The target is a LytTR family DNA-binding domain-containing protein from Prevotella.

Target sequence: MKLKLYNRDEIFLVNLDTVLYFKAEDHYTSVYYAKDTKQFLPFWLSQLEEAIKNQTNSSESFVRAGRSHLLNFEKVVHVSVAKETVTMYDNVDTFVTVHVSRSVVKDLAKIMKDGESKDKSCRGGEKKFHKPSTGLDFIF

Starting nanobody, numbered sequentially along the chain: QVQLQESGGGLVQAGGSLRLSCVASGRIDSDTLMVWFRQAPGKERKFVAAIDDDKTSYAESVKGRFTISRDNAKNTVHLQMNSLKPEDTAVYYCHSYDPDLNENYWGKGTQVTVSS

All structures and binding effects here are computed, and only experiments could confirm them.

What does P99F do in the binder's CDR3, where the proline only grazes target T97? The mutation is predicted to be neutral, so the starting design remains the parent. F99 rests against target H78 and T87, and binder N102 and E103 pick up target K35, but these extra contacts bring no clear advantage.

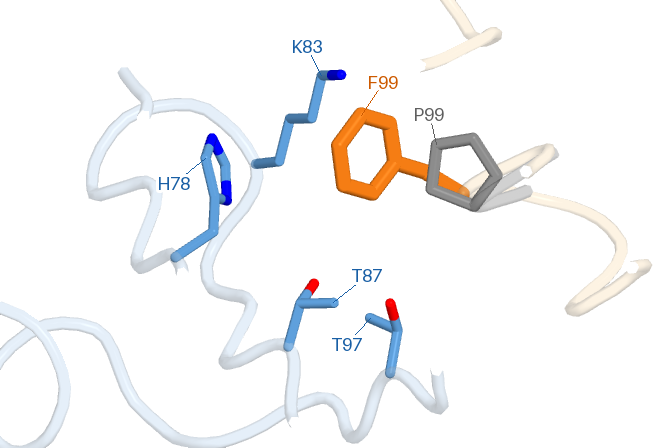
P99F near target H78, K83, T87 and T97, with the old side chain gray, the new one orange and target residues blue. The close-ups each come from a single predicted structure, whose polar contacts are dashed; the text follows the consensus of the predictions, so the two can differ.

How does S57Y fare in CDR2, where the serine hydrogen-bonds to the backbone of target D137? It is predicted to be deleterious, and the binder cannot be placed reliably. Tyrosine also has a hydroxyl, but probably holds it too far out to make the same bond.

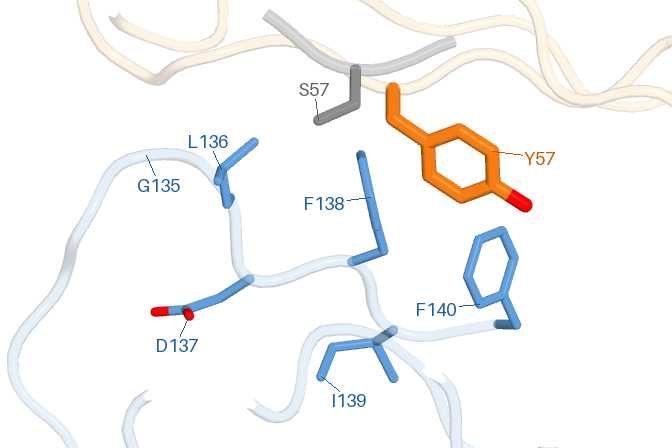
S57Y beside target residues G135 to F140.

What about P99I, replacing the proline that brushes target T97 with a branched aliphatic side chain? In this parent, the change is predicted to be deleterious. The binding pose becomes uncertain, and the proline's slight contact does not explain why.

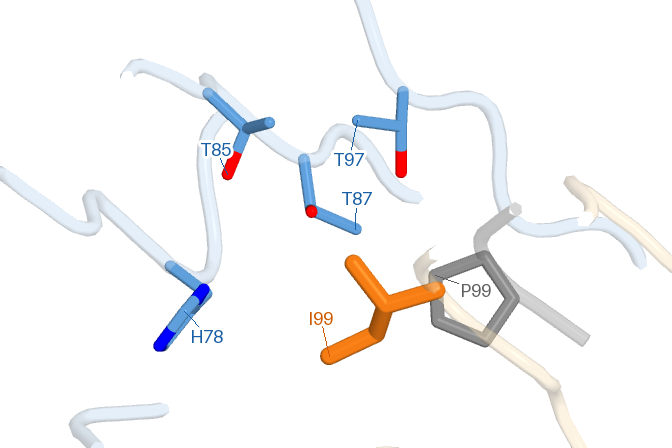
P99I with target H78, T85, T87 and T97.

CDR2 residue K55 lies against target F140 and hydrogen-bonds to its backbone, so what follows from K55Y? The predicted effect is neutral, and the lysine stays. Y55 keeps the packing without the hydrogen bond. Elsewhere, binder R45 gains a salt bridge to target D93, while binder N104 loses contact with target T94. The gains and losses may roughly cancel.

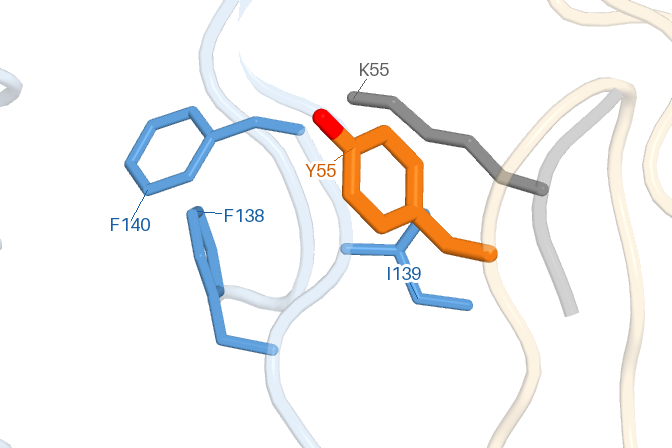
K55Y with target F138, I139 and F140.

What happens with N102I, at a CDR3 asparagine that touches target T97 and hydrogen-bonds to its backbone? This variant is predicted to be deleterious and has no dependable pose. Isoleucine's side chain cannot form hydrogen bonds, which suggests that the position needs a polar group.

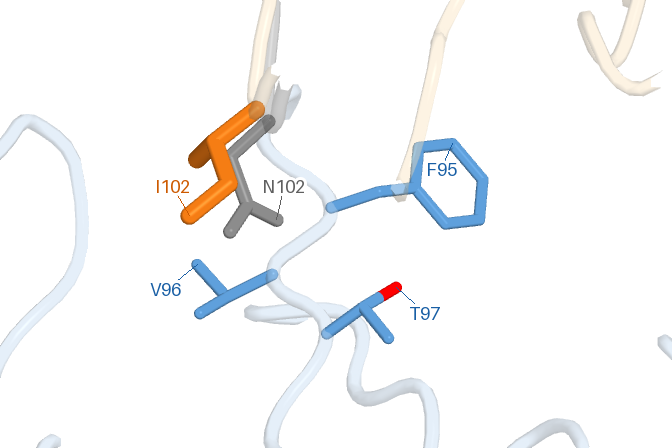
N102I, overlaid on the parent's pose, with target F95, V96 and T97.

In CDR1, D31 makes only glancing contact with target K83; what is the effect of D31Y? It is predicted to be deleterious, leaving the binder's placement unclear. Losing a negative charge near the lysine could be responsible, as could the bulk of the ring.

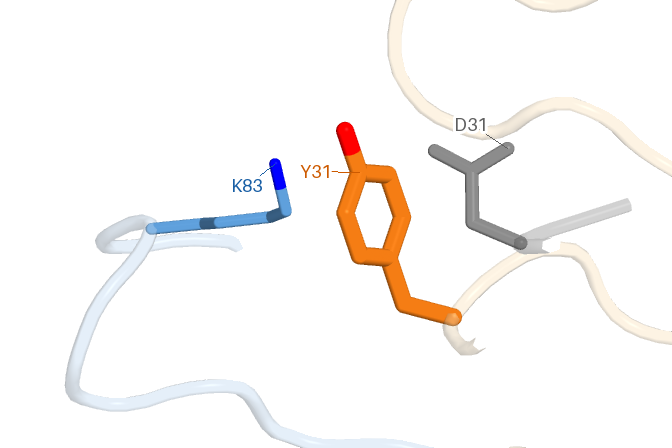
D31Y beside target K83.

How does the complex respond to Y97R? This CDR3 tyrosine sits against target F95 and V96 and hydrogen-bonds to target T97, including its backbone. The substitution is predicted to be deleterious, and no trustworthy pose emerges. A flexible, charged arginine is probably a poor replacement for a flat ring on this largely hydrophobic patch.

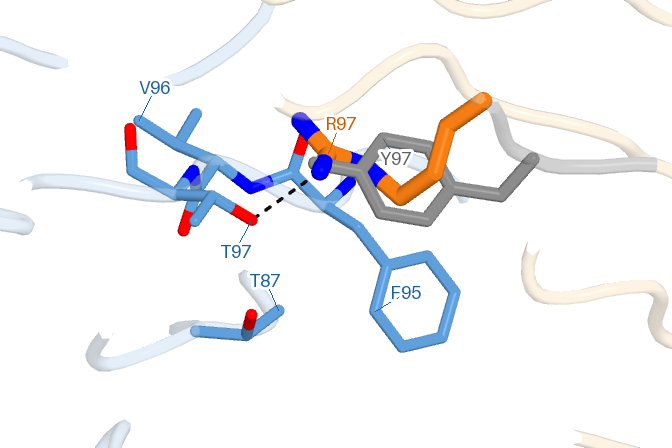
Y97R with target T87, F95, V96 and T97.

What does I51F do at a CDR2 position with no consistent target contact? The prediction is a deleterious effect, with an unresolved binding mode. Interface contacts offer no explanation, though the larger ring might disturb the nanobody's own packing.

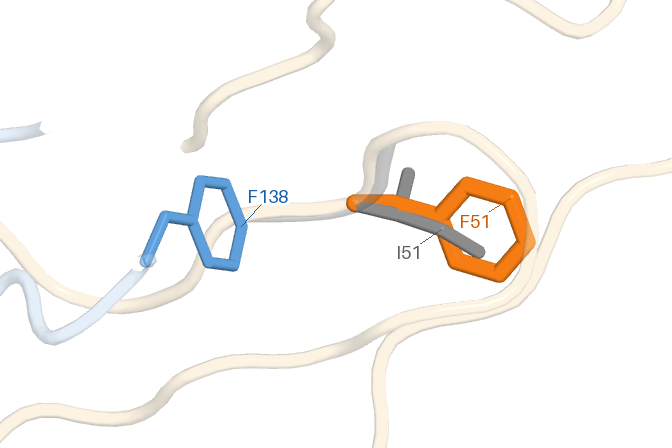
I51F, overlaid on the parent's pose, near target F138.

Next door, D52 also lacks a steady partner on the target, so how does D52M turn out? It is predicted to be beneficial, and this variant becomes the parent. M52 reaches target H78 and F140. A flexible, nonpolar side chain likely suits these rings better than a short carboxylate that is costly to strip of water.

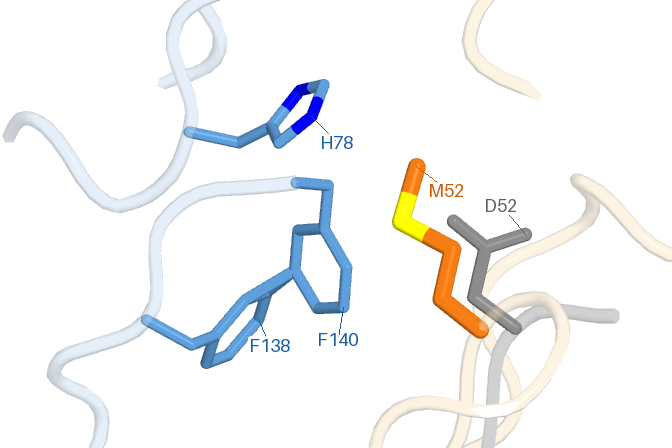
D52M with target H78, F138 and F140.

With M52 in place, what comes of Y97I? Here the tyrosine contacts target T87, F95 and V96 and retains its hydrogen bonds to T97. The mutation is predicted to be strongly deleterious, with no reliable pose. Hydrophobicity alone seems insufficient, perhaps because the shorter, branched isoleucine cannot cover the same surface as a ring.

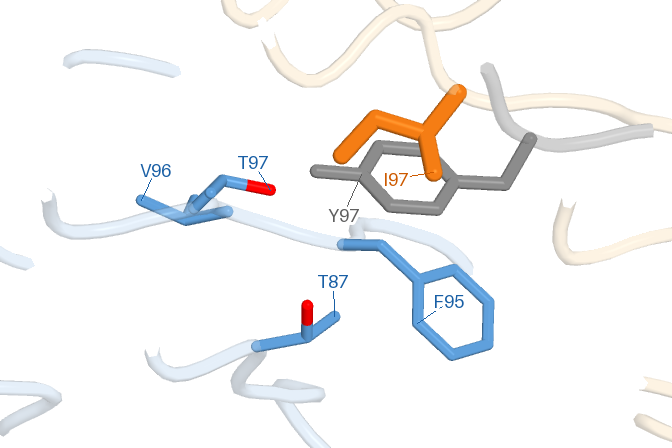
Y97I with target T87, F95, V96 and T97.

What does P99I do in the M52 parent, where the proline still only skims target T97? This time it is predicted to be beneficial, making D52M/P99I the parent. I99 settles against target T85 and T97, whose methyl groups plausibly suit it. Since the same mutation was unfavorable with D52, its value depends on the background. M52 may steady the pose enough for isoleucine to fit.

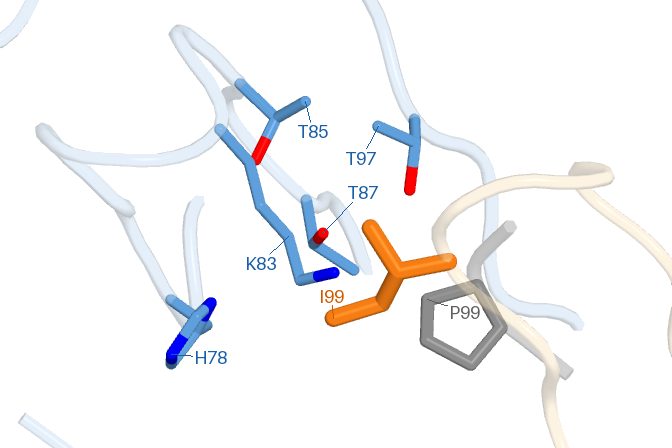
P99I with target H78, K83, T85, T87 and T97.

How does A59Q play out, given that this CDR2 alanine makes only slight contact with target G135? The variant is predicted to be neutral and is not carried forward. Q59 finds no lasting partner, although binder I99 gains contact with target H78. Position 59 probably lies too near the edge for this change to matter.

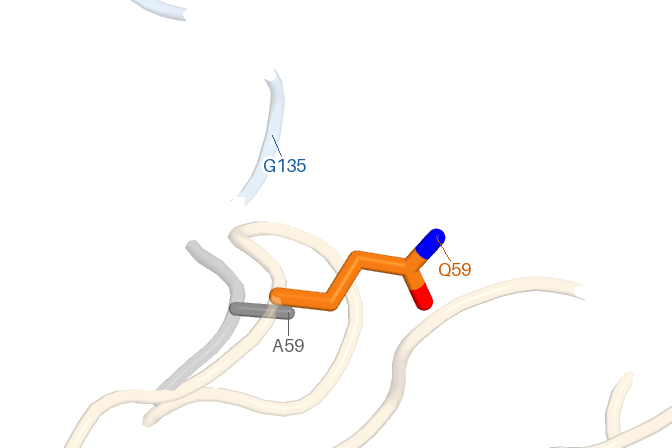
A59Q near target G135.

And N102D, at the asparagine that hydrogen-bonds to the backbone of target T97? A neutral effect is predicted, so the parent keeps N102. D102 preserves that bond, touches target T97 and K35, and hydrogen-bonds to K35 through its own backbone. Taken with N102I, this suggests that a small polar side chain matters more than its charge.

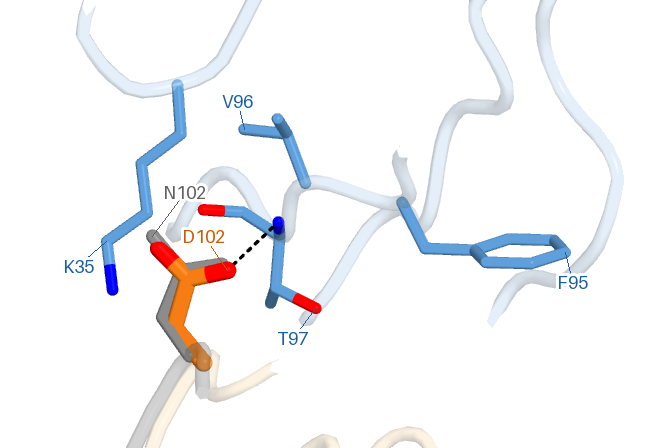
N102D with target K35, F95, V96 and T97.

What about Y97F, which removes the hydroxyl from the tyrosine that contacts target T87, F95 and V96 and hydrogen-bonds to T97? The change is predicted to be beneficial and joins the parent. F97 lies against all four residues without those hydrogen bonds. Binder I99 now touches target K83 and makes a backbone hydrogen bond to target T97, while binder N102 meets target K35. The aromatic ring appears to be what counts, and losing the hydroxyl may let the loop seat more closely.

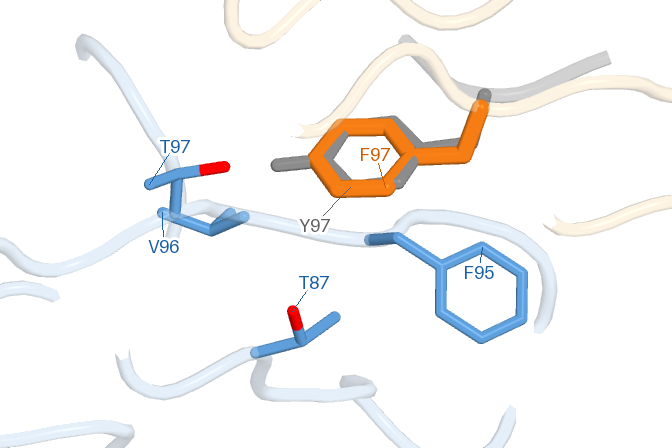
Y97F with target T87, F95, V96 and T97.

What is the effect of D98Q, at a CDR3 aspartate that scarcely reaches target T97? It is predicted to be deleterious, so D98 stays. Q98 has no stable target contact, binder I99 loses target K83 and T85, and binder D100 loses its salt bridge to K83. The aspartate may therefore help shape the loop and position its neighbors.

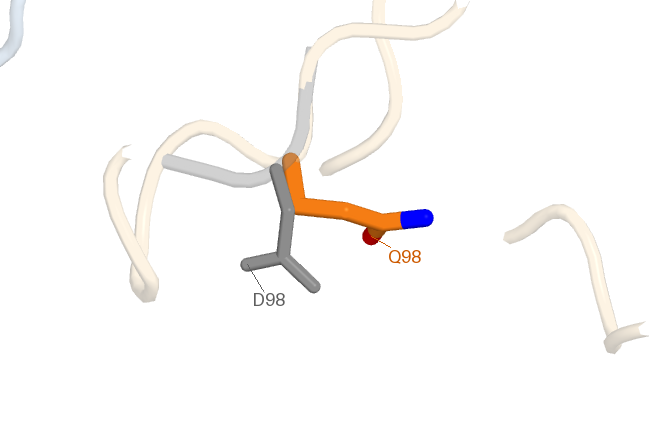
D98Q, with no target residue close enough to be drawn.

The best design is D52M/Y97F/P99I, which has a confidently modelled interface and is predicted to be far better than the starting nanobody.

Final sequence: QVQLQESGGGLVQAGGSLRLSCVASGRIDSDTLMVWFRQAPGKERKFVAAIMDDKTSYAESVKGRFTISRDNAKNTVHLQMNSLKPEDTAVYYCHSFDIDLNENYWGKGTQVTVSS

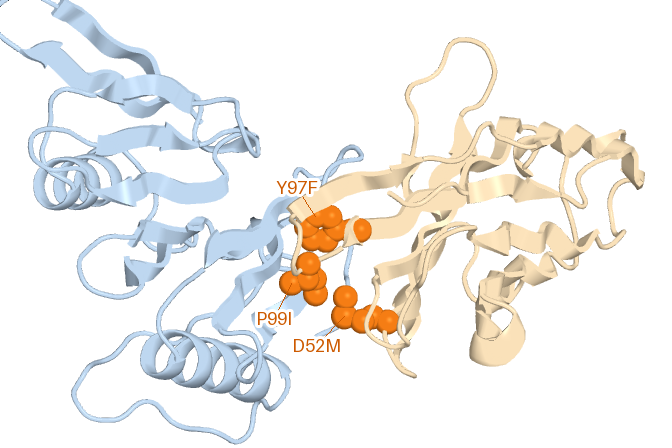
The final complex, with the target pale blue, the binder pale orange and the mutated side chains as orange spheres.

The predictions favor a binder that covers the target's strand surface around F95 with largely hydrophobic side chains. Binder L33, V35, F37 and H95 surround that residue, and an aromatic ring at binder position 97, preferably phenylalanine, spans target T87, F95, V96 and T97. Methionine at 52 suits target H78, and with it present, isoleucine at 99 suits target K83 and T85. Binder F47, A50 and K55 meet the target's hydrophobic L136, F138 and I139, respectively.

Around this core, the models favor small polar residues: serine at 57 for the backbone of target D137, asparagine or aspartate at 102 for the backbone of target T97, and aspartate at 98, probably to support the loop. In the final model, binder N104 hydrogen-bonds to the backbone of target F95, and acidic binder residues pair with target lysines, D31 and D100 with K83 and E103 with K35. The predictions argue against arginine or isoleucine at 97, bulky aromatics at 31, 51 or 57, isoleucine at 102 and glutamine at 98.